# Nanobody mutants against a viral thioredoxin-like protein

The target is a viral thioredoxin-like fold domain-containing protein.

Target sequence: MKLATASWCVNCTPVKKYIEKHKLNIELLDIDKDMDEARKAGVRSIPALILEGKVSHIGAEQIINYLEEK

Starting nanobody, numbered sequentially: QVQLQESGGGLVQAGGSLRLSCAASGRISGLNPAGWYRQAPGKERELVATITRGGDTKYADSVRGRFTIARDNAKNTVYLQMNSLNPEDTAVYYCNAAVQLIETGKPVFYWGQGTQVTVSS

Predicted starting complex, target first:
């Protein structure tokens, strides 16, 4: 499970804070450093949650709701 | 609407040079990471070069030392300088970039339409 994000992404902040607060084991995929991996996963915008190499959820609200229910 | 428009392709002799441009237009505030890809006949689209928002570059091994990616943020344009071209560089070259939208402030990835580069032996 990875979170597609960037250091300059304001909309990613709520998701990063949620992950940190709940100590979730989610790897960050930095689109600046790993642009091609993000492209292969189907990332069109950030934040995006990647499950099994493919985008599953897009936007902070959708991602947090998924993480909260899991 | 946001568009990425490639230009600068064409026919060139082996050993020659071309410079590709990719200009972003529309309601945008800038570009984030950008890259050049290429697709030769019968092959998958492959990464050629990327440039980060901060200007750090990466290159495919097959083009390292011959190609240079650059950006001009004032013009929302990304370039690929291609030197020492050989016939194996023949492909359609595509620009891919995360474009910062004015309306949402979010970066969204777009593709250009492609520009043909043909290198004759």
């Amino acid at each position: 499970m990875k979170l597609a994000t960037a250091s300059w992404c304001v909309n990613c902040t709520p998701v990063k804070k949620y992950i940190e607060k709940h100590k979730l084991n989610i790897e960050l995929l930095d689109i600046d450093k790993d642009m091609d991996e993000a492209r292969k996963a189907g990332v069109r915008s950030i934040p995006a949650l990647i499950l099994e190499g493919k985008v599953s959820h897009i936007g902070a609200e959708q991602i947090i709701n998924y993480l909260e229910e899991k | 609407q946001v568009q990425l428009q490639e230009s600068g392709g064409g026919l060139v002799q082996a050993g020659g040079s071309l410079r590709l441009s990719c200009a972003a237009s529309g309601r945008i505030s800038g570009l984030n990471p950008a890259g050049w890809y290429r697709q030769a006949p019968g092959k998958e689209r492959e990464l050629v070069a990327t440039i980060t928002r901060g200007g750090d570059t990466k290159y495919a091994d097959s083009v390292r030392g011959r190609f240079t990616i650059a950006r001009d943020n004032a013009k929302n344009t990304v370039y690929l300088q291609m030197n020492s071209l050989n016939p194996e560089d023949t492909a359609v070259y595509y620009c891919n970039a995360a474009v910062q939208l004015i309306e949402t402030g979010k970066p969204v990835f777009y593709w250009g339409q492609g520009t043909q580069v043909t290198v004759s032996s």

None of these binders was made or tested; all structures and binding effects are predictions.

## The nanobody face over target W8, D32 and M35

The first mutant combines T52Y and N96Y. In the starting nanobody, our initial reference, T52 of CDR2 rests against target D32 and N96 of CDR3 against target M35. The calculation disfavors the pair and finds no reliable binding mode. Added bulk may crowd the interface, but neither tyrosine can be singled out.

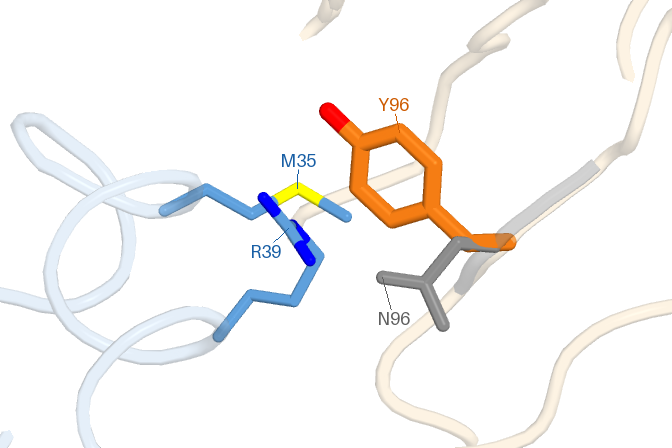
N96Y near target M35 and R39, overlaid on the reference pose, with the old side chain gray, the new one orange and target residues blue. Throughout, dashed lines are the polar contacts of just the one model drawn; the discussion ignores those that don't recur across predictions.

Next come G35R and N96A, at a CDR1 glycine that grazes target M35 and the asparagine contacting that same methionine. The modelled interface deteriorates, leaving the pose uncertain. Arginine may lack room, although the shortened side chain at 96 could also contribute.

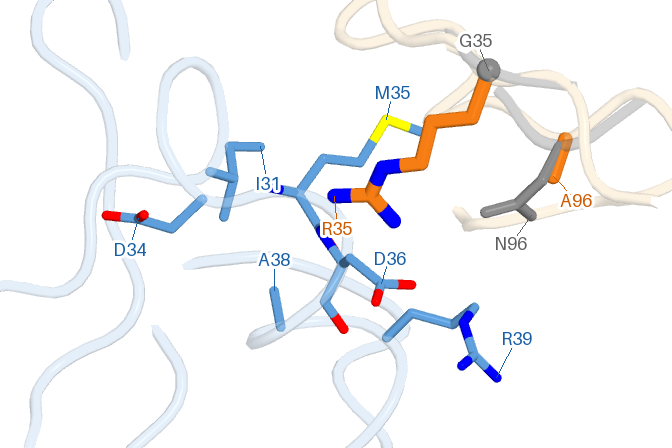
G35R and N96A overlaid on the reference pose, near target residues including M35, D36 and R39.

F109Q replaces a CDR3 ring lying against target I31, M35, V43 and R44; the backbone here also hydrogen-bonds with R44. The replacement is expected to reduce affinity, and no dependable complex emerges. A polar amide is probably a poor partner for this largely hydrophobic patch.

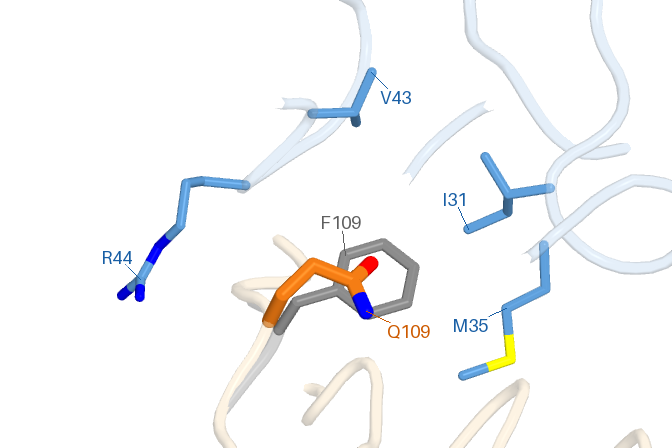
F109Q overlaid on the reference pose, with target I31, M35, V43 and R44.

P33N and R53A alter a CDR1 proline touching target W8, I31 and D32 and a CDR2 arginine leaning on W8. This mutant is disfavored by the calculation, and its placement is unclear. Either replacement could remove useful nonpolar contact.

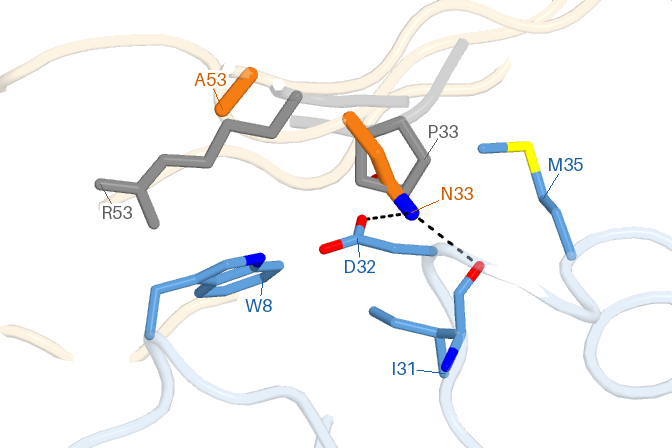
P33N and R53A with target W8, I31, D32 and M35.

F109I puts a branched aliphatic side chain where the ring meets target I31, M35, V43 and R44. Predicted affinity falls, with no trustworthy pose. Hydrophobicity alone seems insufficient; the ring's flat shape and reach probably matter.

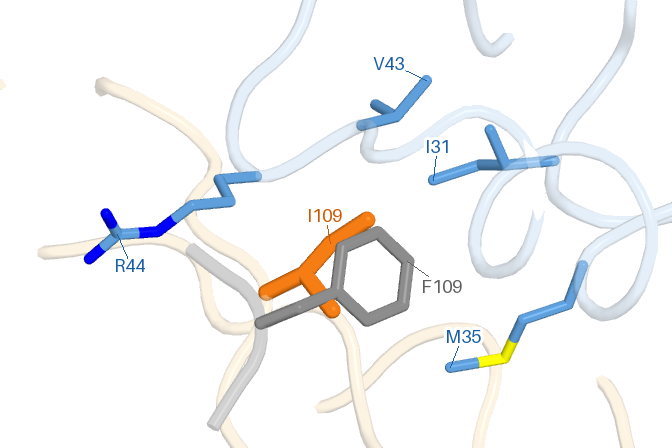
F109I with target I31, M35, V43 and R44.

A97L enlarges a CDR3 alanine at the fringe of target M35. The modelled interface deteriorates and the nanobody cannot be placed with confidence. There may be too little space for leucine.

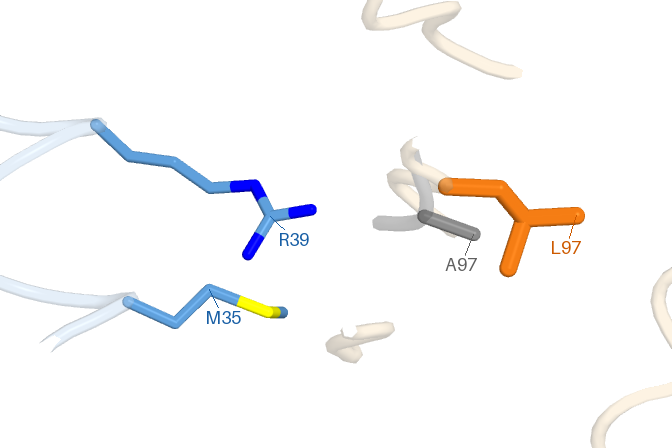
A97L with target M35 and R39.

## CDR1 and the target's W8 loop

N32G removes a CDR1 side chain that lies against target W8. It is strongly favored by the calculation and becomes the reference. Glycine only brushes W8, but contacts appear elsewhere: the binder's R53 backbone hydrogen-bonds to target D32, K106 meets target S45, and P107 forms a backbone-to-backbone hydrogen bond with target I46. Less bulk or greater backbone freedom may let the neighboring loops settle closer.

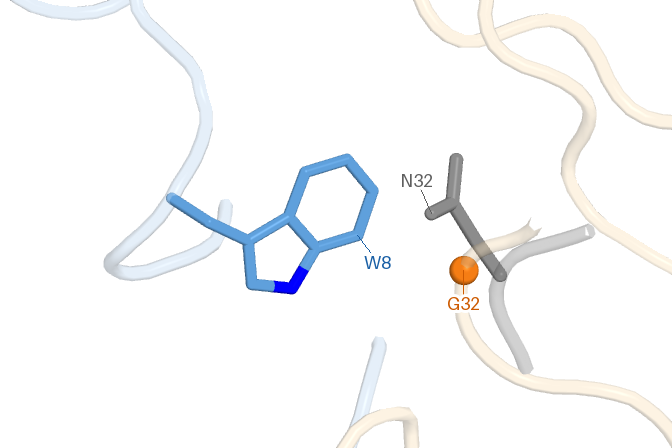
N32G beside target W8.

P33V and K106S replace the proline against target W8, I31 and D32 and the CDR3 lysine against target S45. The pair is expected to enhance affinity, and both are carried forward. V33 keeps I31 and D32 while trading W8 for M35, and S106 hydrogen-bonds to target N11. Binder A98 now reaches W8, P107 adds target C9, and G105 bonds backbone to backbone with N11, though the R53 hydrogen bond is lost. CDR3 appears better seated, but the credit cannot be divided between the replacements.

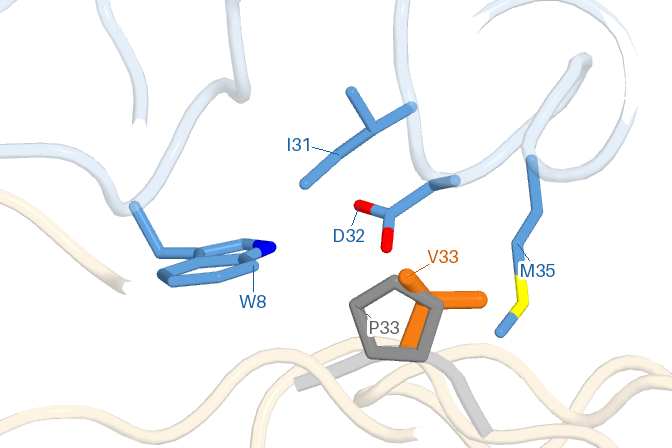
P33V with target W8, I31, D32 and M35.

## The CDR loops and the edges of the site

V108I lengthens a CDR3 side chain that skims target R44 and S45. The calculation disfavors it. Isoleucine makes the same marginal contacts, so they do not explain the decline.

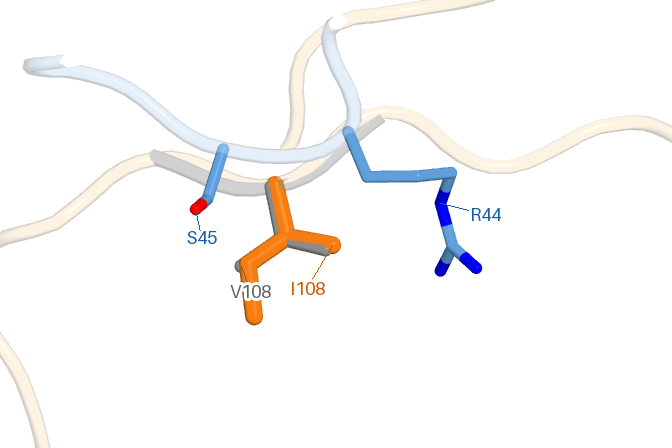
V108I beside target R44 and S45.

G55L changes a CDR2 glycine with no persistent target contact. The modelled interface improves, and this mutant becomes the reference. Leucine makes no lasting contact either; an indirect effect on loop shape is possible, but the cause is unresolved.

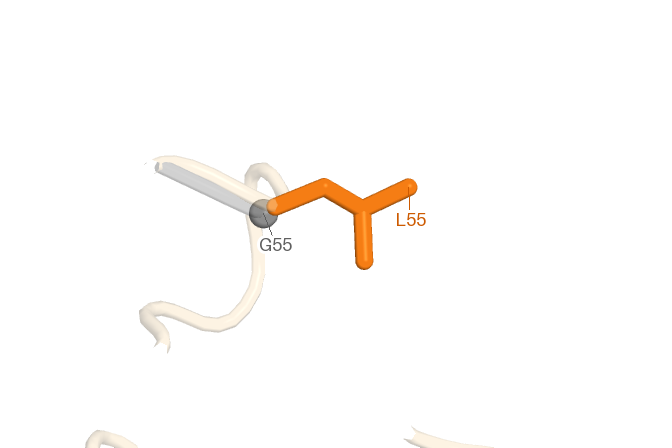
G55L, with no target residue close enough to be drawn.

F109R introduces a charge at the ring contacting target I31, M35, V43 and R44. It is expected to reduce affinity sharply, and no credible pose remains. Arginine probably suits neither the nonpolar patch nor the positive charges of nearby target R39 and R44.

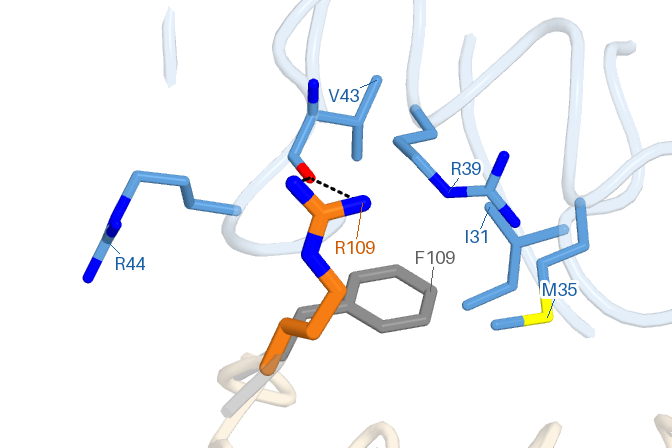
F109R with target I31, M35, R39, V43 and R44.

G105I adds a side chain to the CDR3 glycine whose backbone bonds with target N11. The mutant is disfavored by the calculation. Isoleucine touches N11, but the hydrogen bond disappears, suggesting that the bond depends on a conformation glycine adopts more easily.

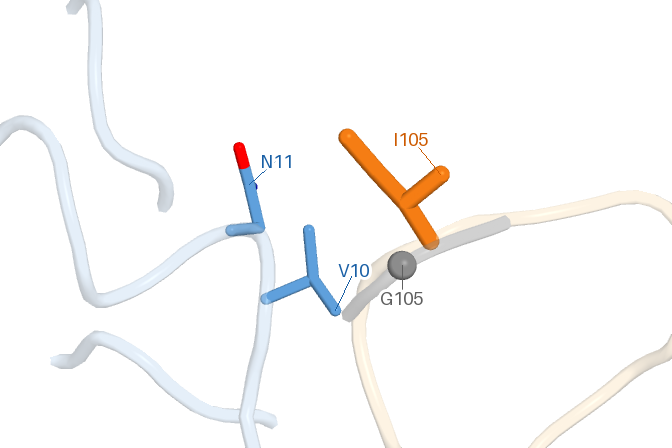
G105I beside target V10 and N11.

G32D and P107N are tried together. G32 lightly contacts target W8, while P107 sits against target W8, C9 and I46 and bonds to the I46 backbone. The modelled interface deteriorates greatly, with no well-defined placement. Aspartate may undo the benefit of glycine, and asparagine may forfeit proline's rigidity and nonpolar surface; their effects are not separated.

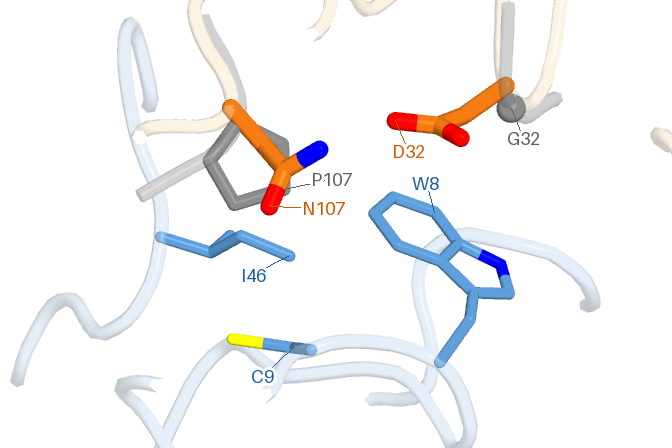
P107N and G32D with target W8, C9 and I46.

## Around target M35 and N11

G35S adds a small polar side chain where the binder's glycine just reaches target M35. The calculation strongly disfavors it and yields no reliable pose. Together with the earlier mutant containing G35R, this suggests that the position needs glycine's small size or backbone freedom.

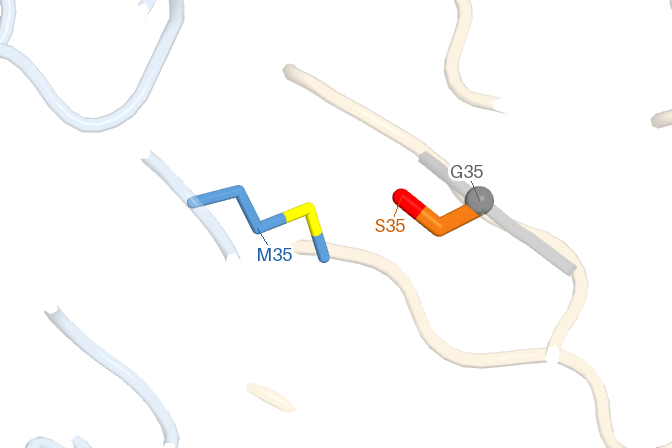
G35S beside target M35.

N96F exchanges the asparagine against target M35 for an aromatic ring. Predicted affinity is essentially unchanged, and the reference keeps N96. F96 contacts both M35 and target R39, and binder Y37 also reaches M35, but the backbone bond between G105 and target N11 is lost. These changes may offset each other. Since a ring fits here, bulk at 96 alone is unlikely to explain the first mutant's result.

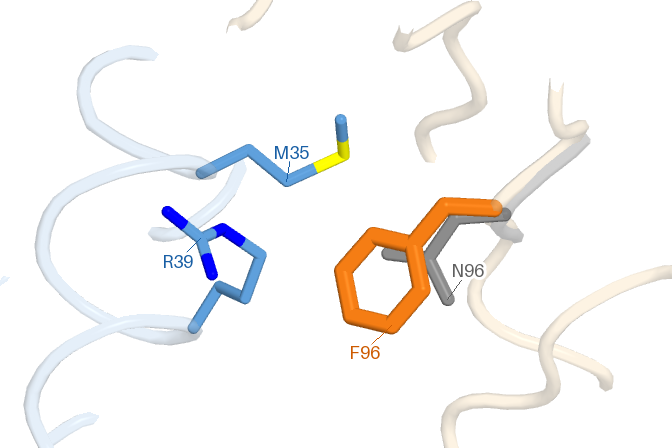
N96F with target M35 and R39.

G105P and F109Y alter the glycine bonded to target N11 and the ring against target I31, M35, V43 and R44. A large loss of affinity is predicted, and the binding mode becomes uncertain. Proline restricts the backbone and lacks an amide hydrogen, while tyrosine brings a hydroxyl to a nonpolar patch. Either could be responsible.

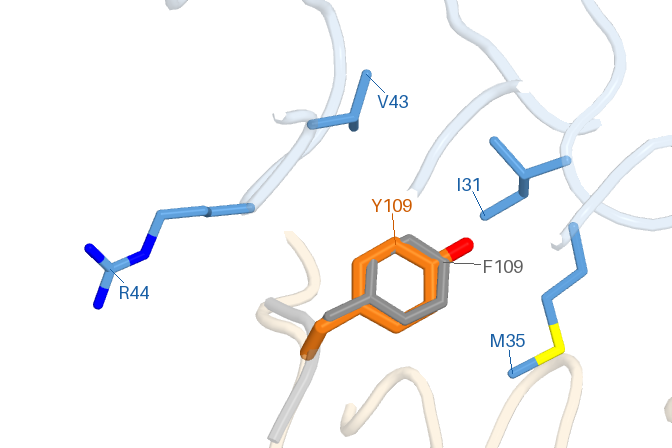
F109Y with target I31, M35, V43 and R44.

## The whole interface

The best design carries N32G, P33V, G55L and K106S. The calculation strongly favors it over the starting nanobody and models its interface with confidence.

Final sequence: QVQLQESGGGLVQAGGSLRLSCAASGRISGLGVAGWYRQAPGKERELVATITRGLDTKYADSVRGRFTIARDNAKNTVYLQMNSLNPEDTAVYYCNAAVQLIETGSPVFYWGQGTQVTVSS

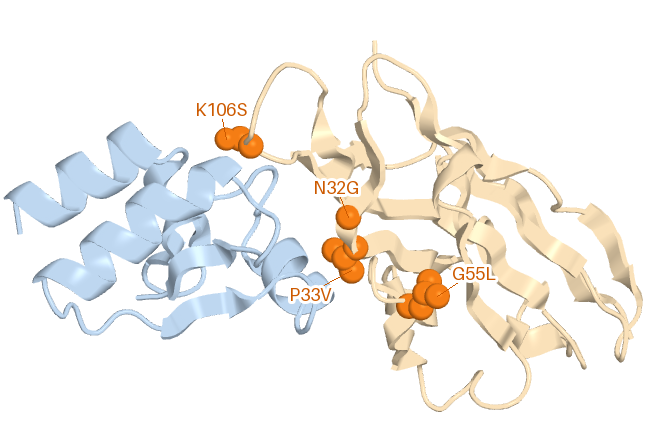
The final complex, with the target pale blue, the binder pale orange and side chains differing from the start as orange spheres.

The predictions favor covering the target's hydrophobic I31, M35 and V43 patch with phenylalanine at binder position 109, with nonpolar V33 alongside. They also favor a CDR3 that hydrogen-bonds to the target backbone: G105 with N11, P107 with I46 and F109 with R44. Small, polar S106 bonds to N11, while A98, Q100 and P107 lie against target W8.

In the modelled complex, binder T50 and N96 contact target M35, T52 meets target D32, and K58 hydrogen-bonds to the target K33 backbone. The framework meets the helix bearing target D36 and R39 through Y37, L47 and W111, with Y37 hydrogen-bonding to D36. Most of these supporting positions were not varied.

The calculation prefers glycine at binder positions 32, 35 and 105 and, for unclear reasons, leucine at 55. It tolerates phenylalanine at 96, but argues against extra bulk at 97 or 108 and against polar, charged or branched aliphatic replacements for F109.